# Editing a nanobody against amidophosphoribosyltransferase

The target is amidophosphoribosyltransferase from Rhodobacterales: MSATNPTTAQAATQTYQAPLRPMSLIGIFKGGDADRILMRNRGGDIVALVEGEPNDGLTLTEAGEGWAMVMEGATIHRLVIG

The starting nanobody, numbered sequentially along its chain: QVQLVETGGGLVQAGGSLRLSCAASGNLSSFYLVGWFRQAPGKQRELVAAIFRDGPTNYADSVKGRFTISRDNTKGSVYLQMNSLKPEDTAVYYCAASSYGTSFSGLDYWGRGTQVTVSS

Here is the predicted structure of the unmutated complex.
Amino acid sequence: MSATNPTTAQAATQTYQAPLRPMSLIGIFKGGDADRILMRNRGGDIVALVEGEPNDGLTLTEAGEGWAMVMEGATIHRLVIG
Amino acid sequence: QVQLVETGGGLVQAGGSLRLSCAASGNLSSFYLVGWFRQAPGKQRELVAAIFRDGPTNYADSVKGRFTISRDNTKGSVYLQMNSLKPEDTAVYYCAASSYGTSFSGLDYWGRGTQVTVSS
Repeated sequence: MSATNPTTAQAATQTYQAPLRPMSLIGIFKGGDADRILMRNRGGDIVALVEGEPNDGLTLTEAGEGWAMVMEGATIHRLVIG
Repeated sequence: QVQLVETGGGLVQAGGSLRLSCAASGNLSSFYLVGWFRQAPGKQRELVAAIFRDGPTNYADSVKGRFTISRDNTKGSVYLQMNSLKPEDTAVYYCAASSYGTSFSGLDYWGRGTQVTVSS
């Protein structure tokens, strides 16, 4: 008989990549020379973005009350707190 | 290796006040961003307040007007003054810090937390 099947469950596990909100807005900092935000990225890490300064392929382009516009490549995301 | 230590937690009656402190094995004034987060049982960790080295601050809506984050650059400490405490503020409070705001990880250092319990 063949050896134990090594990966069938693990192949199914590969299809469980996280489809939930991978990016979420945590906080907005106004009052300085540039707007800044704190957000959770797709990997679950908390990162800070300063308006116009790329970080991890993301750029904060605009922030308002409770929302931020974050550019990722050619895509612009509108993130809201919560 | 930087270690963050939170102090000032404890048991307090509703309407009371506590002051949390965050200190590092080095001086916290060198960190670009310092924040307070909290986690109640069964809930996700949430931002409470944060302060950048150059002054900007942010607060969760649930604590605005009651909590104040501040930095003492002479002592190298960051504080969270918590006033008008409610039972809903019961949680473990964590200090977190970032050495630079453009890094991928953002907040690289976390403390072990201090319990805050607000009794009604």

Every structure and every effect on binding here is a computed prediction, not a measurement.

## CDR2 and CDR3 at the target's loops and strands

Would D54H, in the binder's CDR2, be a step backward? Yes, predicted binding worsens, and the starting design remains the baseline. D54 forms a salt bridge with the target's R36, whereas the histidine candidate has no reliable docking position. A mostly neutral histidine probably cannot replace that negative charge.

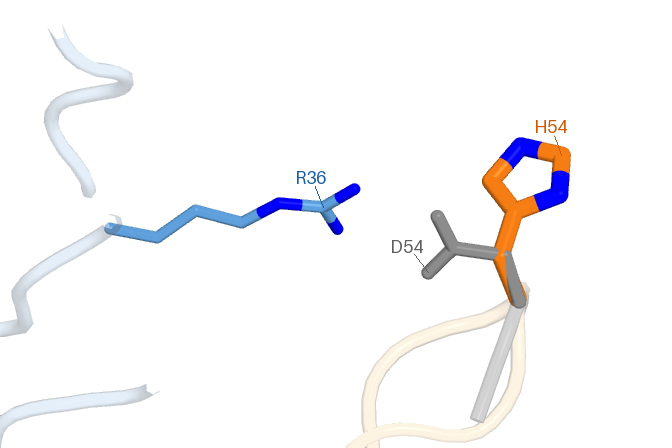
D54H laid onto the earlier pose near the target's R36, with the old side chain gray, the new one orange and target residues blue. Dashes in these pictures mark polar contacts in a single prediction; the text goes by what most predictions agree on, which may be fewer bonds.

Is a candidate with Y100R, T102R and F104Q in CDR3 a stronger binder than the baseline? Yes, it is predicted to be stronger, and it becomes the baseline. T102 made a backbone hydrogen bond to the target's N55. In a shifted pose, R102 forms salt bridges with the target's D33 and E53 and rests against V50 and E53, despite the like charge of R36 nearby.

Binder position 100 has no steady contact either way, and 104 stays peripheral. The binder also gains hydrogen bonds from Y32 to the target's R36 and from the S105 backbone to that of the target's A48. Charge pairing is a plausible cause, but this candidate cannot separate the edits.

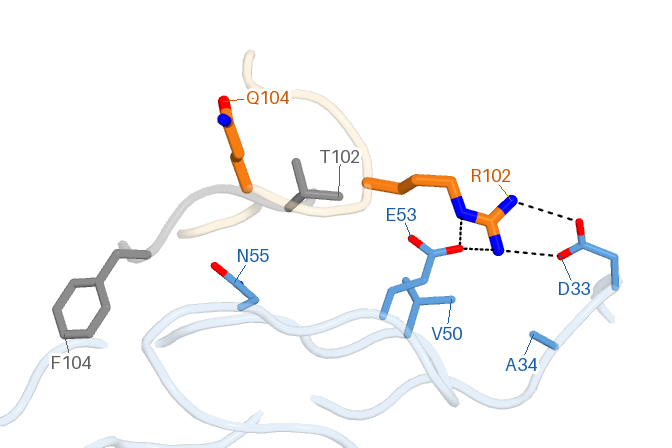
T102R and F104Q, with the old binder laid onto the new pose, near the target's D33, V50, E53 and N55.

What consequence does G106S in CDR3 have? Predicted binding becomes much stronger, and the edit is carried forward. Glycine only grazes the target's I46 and V47, and serine does likewise, adding D45. Elsewhere, the binder's P56 settles against the target's F29. These contacts hardly explain so large a gain, though serine may steady a loop that glycine leaves flexible.

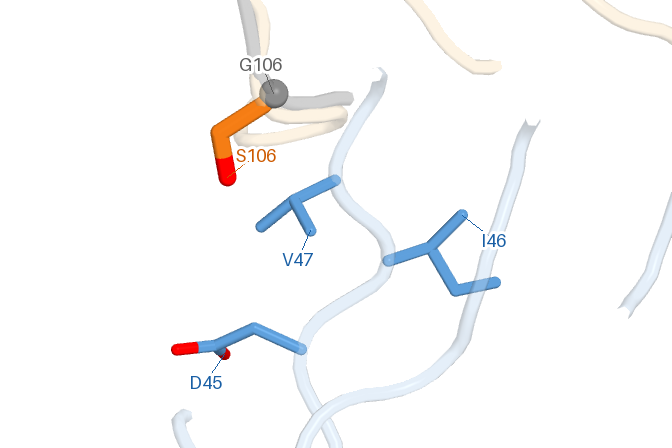
G106S beside the target's D45, I46 and V47.

## CDR2 around the target's F29

Is F52L an upgrade? No, it is a large predicted downgrade and is dropped. The binder's F52 lies against the target's F29, R36 and A48. Leucine keeps F29 and R36 but misses A48, and the binder's P56 loses touch with R36. A broad aromatic ring probably fits between these aromatic and charged neighbors better than a branched chain.

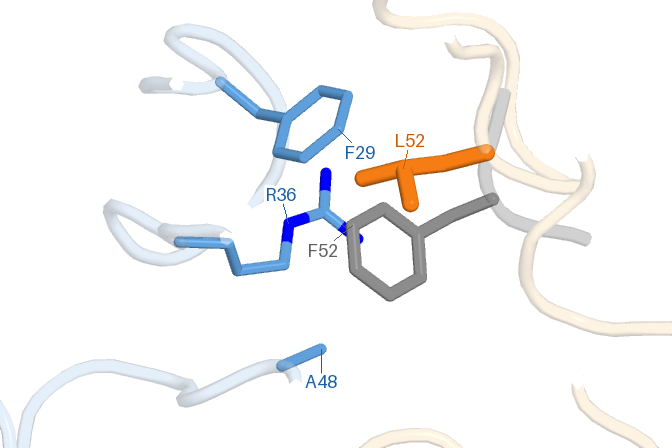
F52L among the target's F29, R36 and A48.

What is the expected outcome of A50I? Binding is likely to be greatly impaired, so alanine stays. The binder's A50 sits against the target's F29, and with isoleucine no dependable pose emerges. The space seems to fit a methyl group but not a bulky side chain.

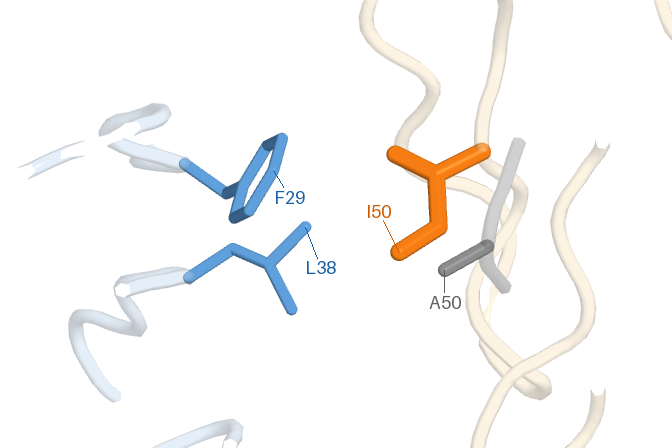
A50I near the target's F29 and L38.

## CDR3 and the loops beside it

Is the binder worse after R53S and N58S in CDR2, together with R102T? Yes, it is predicted to bind worse, and the baseline stands. Binder position 53 makes no steady contact before or after. S58 keeps the hydrogen bond to the backbone of the target's I28 and the contact with F29, but no longer nestles against G27 and I28.

T102 touches the target's V50 and makes a backbone hydrogen bond to N55, while the salt bridges to D33 and E53 disappear. The binder's P56 also leaves the target's R36. The lost charge is a suspect, although no edit is isolated.

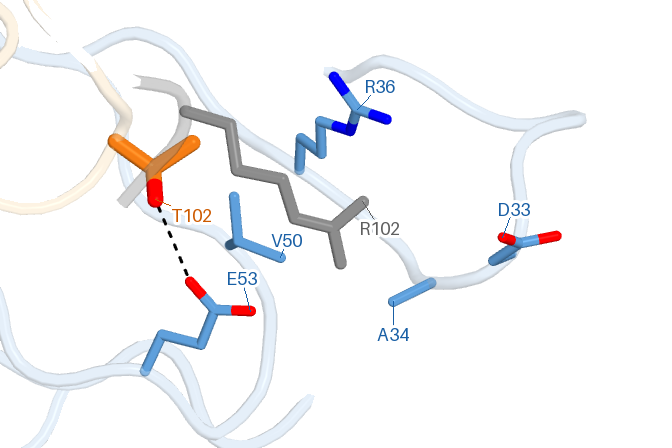
R102T near the target's D33, R36, V50 and E53.

Would R102T alone be a step backward? Yes, predicted binding worsens greatly, and arginine stays. Threonine has no steady contact where arginine reached the target's D33, E53 and V50, and the binder's S105 loses its backbone hydrogen bond to the target's N55. This supports a need for length and positive charge. The contacts do not establish why the previous combination suffers less.

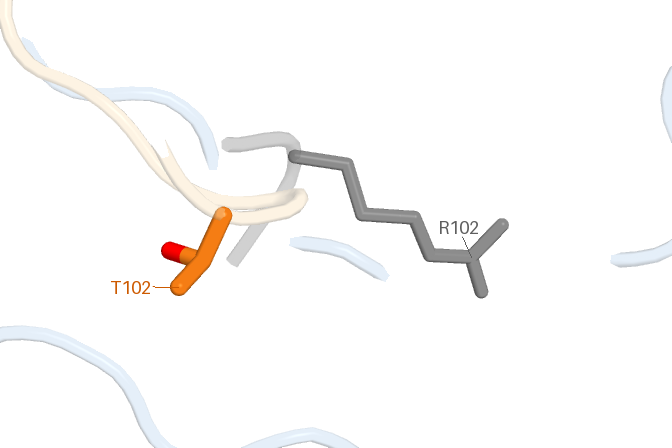
R102T, with the old binder laid onto the new pose and no target residue close enough to be drawn.

Does combining L33I in CDR1, T57Q in CDR2 and L107V in CDR3 give a stronger binder? No, it is predicted to be far weaker and is set aside. The edited positions keep their contacts: 33 brushes the target's L38 and A48, 57 brushes F29, and 107 lies against I46 with a backbone hydrogen bond. Elsewhere, the binder's P56 loses the target's F29, and its N58 loses G27. CDR2 may be seated less well, but the contacts do not identify the responsible edit.

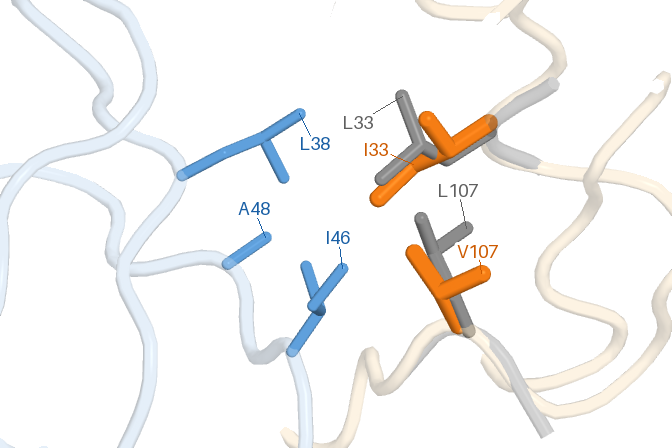
L107V and L33I near the target's L38, I46 and A48.

What does R102N do to binding? Predicted binding becomes much weaker, so the edit is dropped. Asparagine keeps none of arginine's contacts with the target's D33, E53 and V50. The binder's S106 gains contact with the target's V47, but P56 loses R36 and S105 loses its bond to N55. A short, neutral polar group appears to be no substitute for arginine.

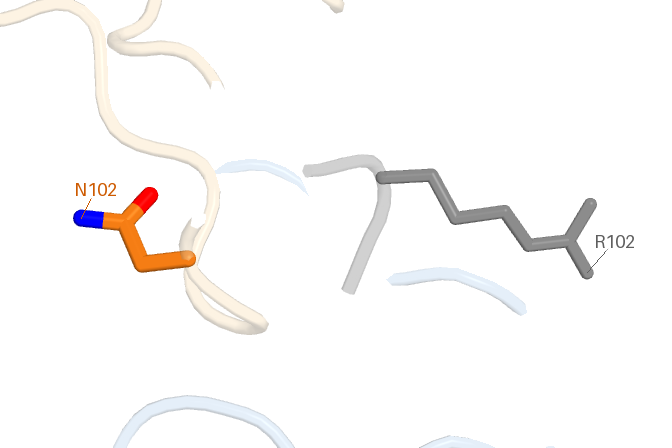
R102N, with the old binder laid onto the new pose and no target residue within drawing range.

Is the combination of N58D, R102T and Q104Y an upgrade? No, it is a large predicted downgrade, leaving the baseline unchanged. In a shifted pose, D58 still bonds to the backbone of the target's I28 and touches I28 and F29, but loses G27. Y104, like glutamine, only skims the target's N55. T102 has no steady contact, and the binder's P56 loses the target's R36. R102T is very costly alone, so the effect of N58D remains unclear.

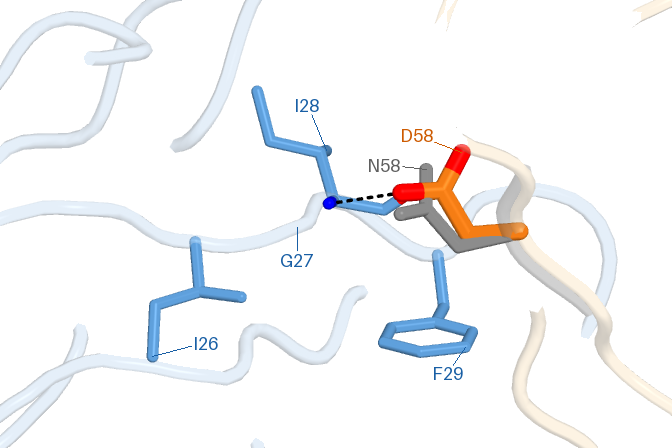
N58D, with the old binder laid onto the new pose, beside the target's I26, G27, I28 and F29.

How are R102T and Q104Y expected to fare without N58D? Binding is likely to be greatly impaired, and neither edit is kept. The salt bridges to the target's D33 and E53 vanish again, as does the contact of the binder's P56 with the target's R36. Tyrosine remains at the fringe of the target's N55 and offers no evident compensation.

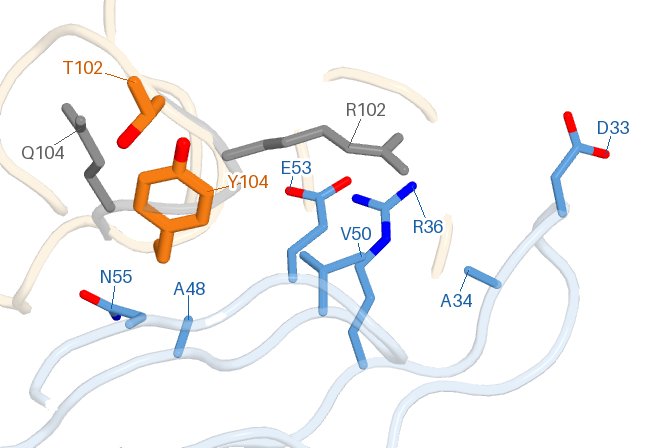
R102T and Q104Y near the target's D33, V50, E53 and N55.

## CDR3 along the target's I46 to V50

Is the binder worse after L107A? Yes, it is predicted to bind far worse, so leucine stays. L107 covers the target's I46 and joins it through a backbone hydrogen bond, while the alanine candidate cannot be placed with confidence. Alanine has the same backbone groups, which suggests that the larger hydrophobic side chain helps hold this pairing together.

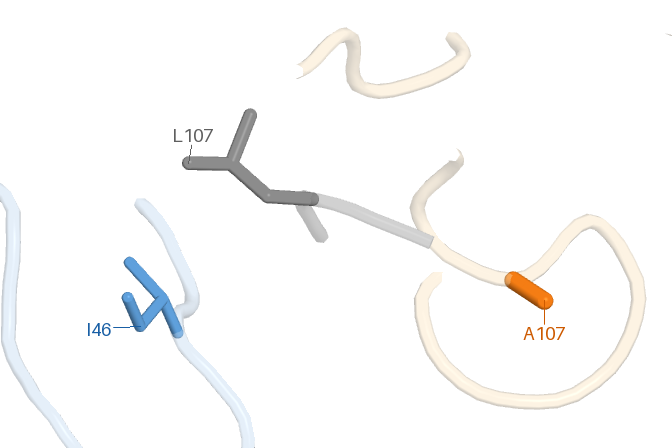
L107A laid onto the earlier pose beside the target's I46.

Would F52L with S105Y be a step backward? Yes, predicted binding worsens greatly, and both edits are dropped. Y105 keeps serine's backbone bond to the target's A48 and loses the one to N55, while adding contact with A48, V50 and N55 and a hydrogen bond to E53. However, L52 again misses the target's A48, the binder's P56 loses R36, and R102 loses its salt bridge to D33. Since F52L alone is very costly, tyrosine cannot be blamed, but its added contacts bring no rescue.

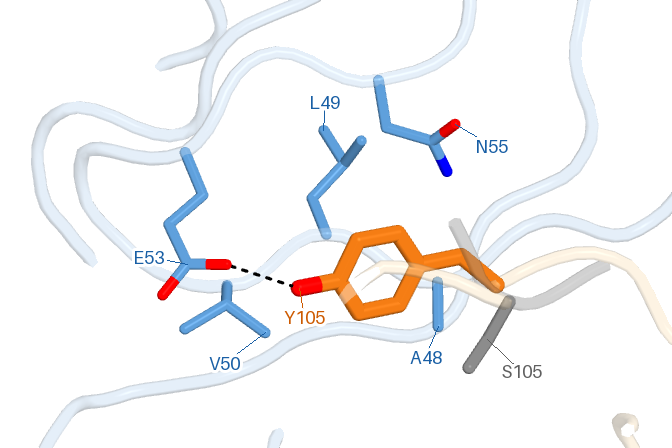
S105Y beside the target's A48, V50, E53 and N55.

Is the S106N candidate stronger than the baseline? No, it is predicted to be about equivalent, and serine is retained. Asparagine rests against the target's V47, where serine only grazed D45, I46 and V47. That both do equally well fits the idea that replacing glycine matters more than a particular contact.

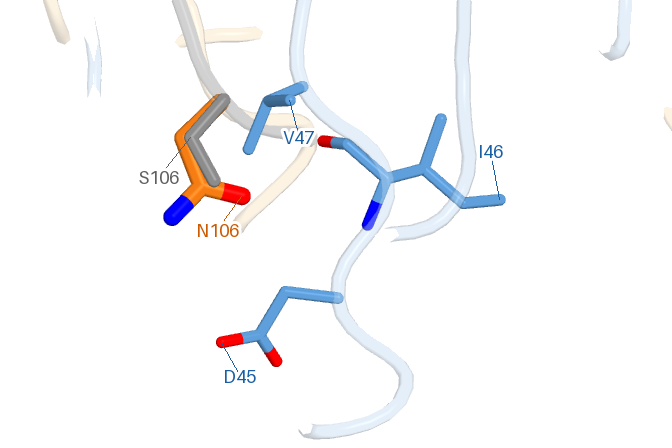
S106N beside the target's D45, I46 and V47.

## Around the target's F29 to R36 and E53

What consequence do N58A in CDR2 and S99R in CDR3 have? Predicted binding becomes stronger, and this candidate becomes the baseline. A58 keeps contact with the target's F29 but gives up G27, I28 and the hydrogen bond to the I28 backbone. Binder position 99 has no steady contact either way.

Elsewhere, the binder's L33 reaches the target's F29 and P56 reaches G31 and G32, while F52 loses A48. A smaller residue at 58 may let CDR2 settle closer to this loop, though neither edit is tested alone.

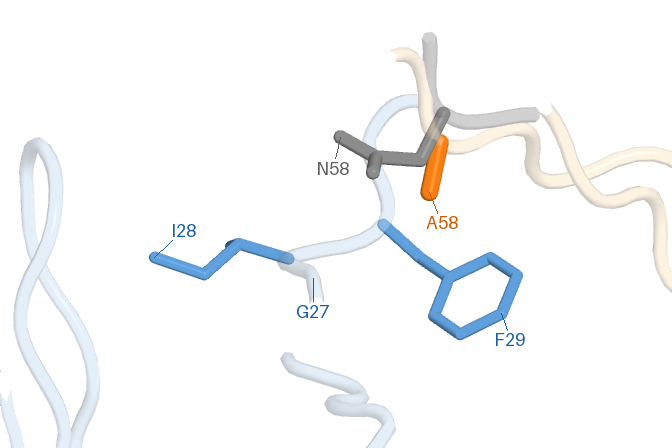
N58A beside the target's G27, I28 and F29.

Is a candidate with D54L, R102W and L107V an upgrade? No, it is a large predicted downgrade and is discarded. No trustworthy pose emerges. The edits remove the charges that paired binder position 54 with the target's R36 and 102 with D33 and E53, and they shorten the side chain covering the target's L38 and I46. Any of these could contribute.

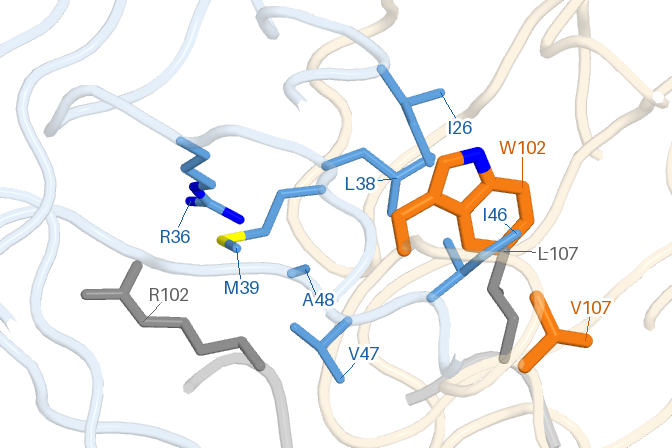
R102W and L107V laid onto the earlier pose near the target's R36, L38, I46 and A48.

What is the expected outcome of P56E in CDR2? Binding is likely to be greatly impaired, so proline stays. P56 fits against the target's F29, G31, G32 and R36, but the glutamate candidate has no convincing pose. Although an acid could in principle pair with that arginine, proline's compact, rigid ring probably suits this close fit better.

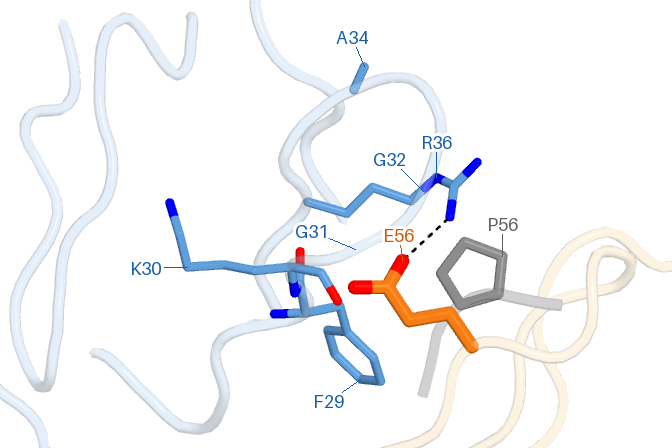
P56E near the target's F29, G31, G32 and R36.

Is the binder worse after S103V in CDR3? Yes, it is predicted to bind far worse, and serine is kept. S103 touches the target's E53 and hydrogen bonds to it, whereas valine only touches it. The binder's L33 gains the target's L38, but P56 loses G31 and G32, and T57 loses its backbone bond with K30. The hydroxyl seems to suit the acid and may help position the whole binder.

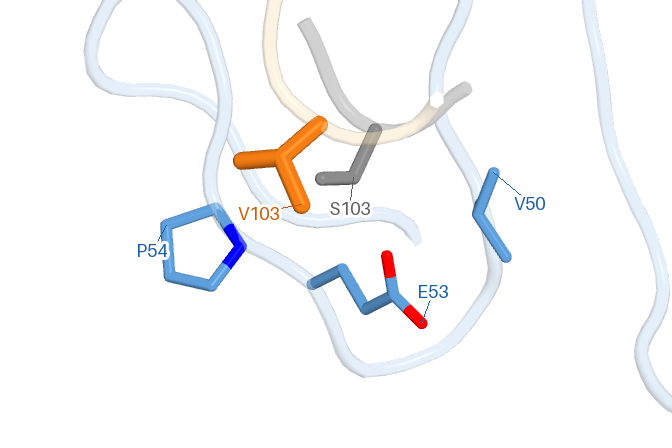
S103V near the target's V50, E53 and P54.

Would R102Y be a step backward? Yes, predicted binding worsens, and the baseline stands. Tyrosine lies against the target's V50 and E53 but cannot form salt bridges. The binder's S103 also loses its bond to the target's E53, and P56 loses F29 and G32. Bulk appears to replace only part of what arginine provides.

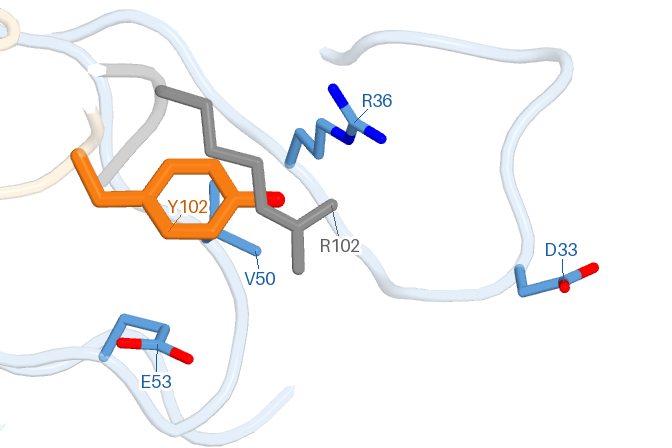
R102Y among the target's D33, R36, V50 and E53.

## What this target wants from a binder

The best design carries N58A, S99R, Y100R, T102R, F104Q and G106S, and is predicted to bind far better than the start, with a confidently modelled interface: QVQLVETGGGLVQAGGSLRLSCAASGNLSSFYLVGWFRQAPGKQRELVAAIFRDGPTAYADSVKGRFTISRDNTKGSVYLQMNSLKPEDTAVYYCAASRRGRSQSSLDYWGRGTQVTVSS

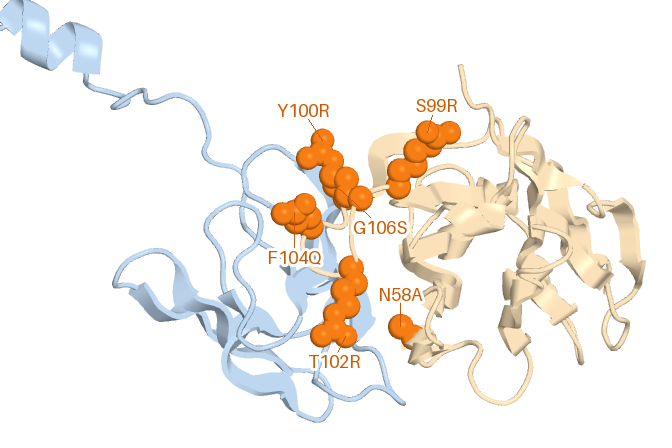
The whole final complex, with the target pale blue, the binder pale orange and side chains that differ from the start as orange spheres.

Around the target's F29 and the loop that follows it, the predictions favor a snug CDR2: small alanine at binder position 50, aromatic phenylalanine at 52 and proline at 56. Alanine at 58 is accommodated, so the original hydrogen bond there appears dispensable.

They also favor matched polar partners. The binder's D54 pairs with the target's R36, its R102 with D33 and E53, and its S103 hydroxyl with E53.

Along the target's strands, the favored design bonds the backbones of binder residues S105 and L107 to the target's A48 and I46. L107 and the unedited framework residues F37, L47 and W110 cover the hydrophobic patch of the target's I26, L38 and I46. Serine or asparagine is preferred to glycine at binder position 106.

The predictions argue against enlarging the binder's A50, trimming F52 or L107, replacing P56 with glutamate, neutralizing D54 or R102, and removing the hydroxyl of S103. An added contact alone does not ensure better predicted binding.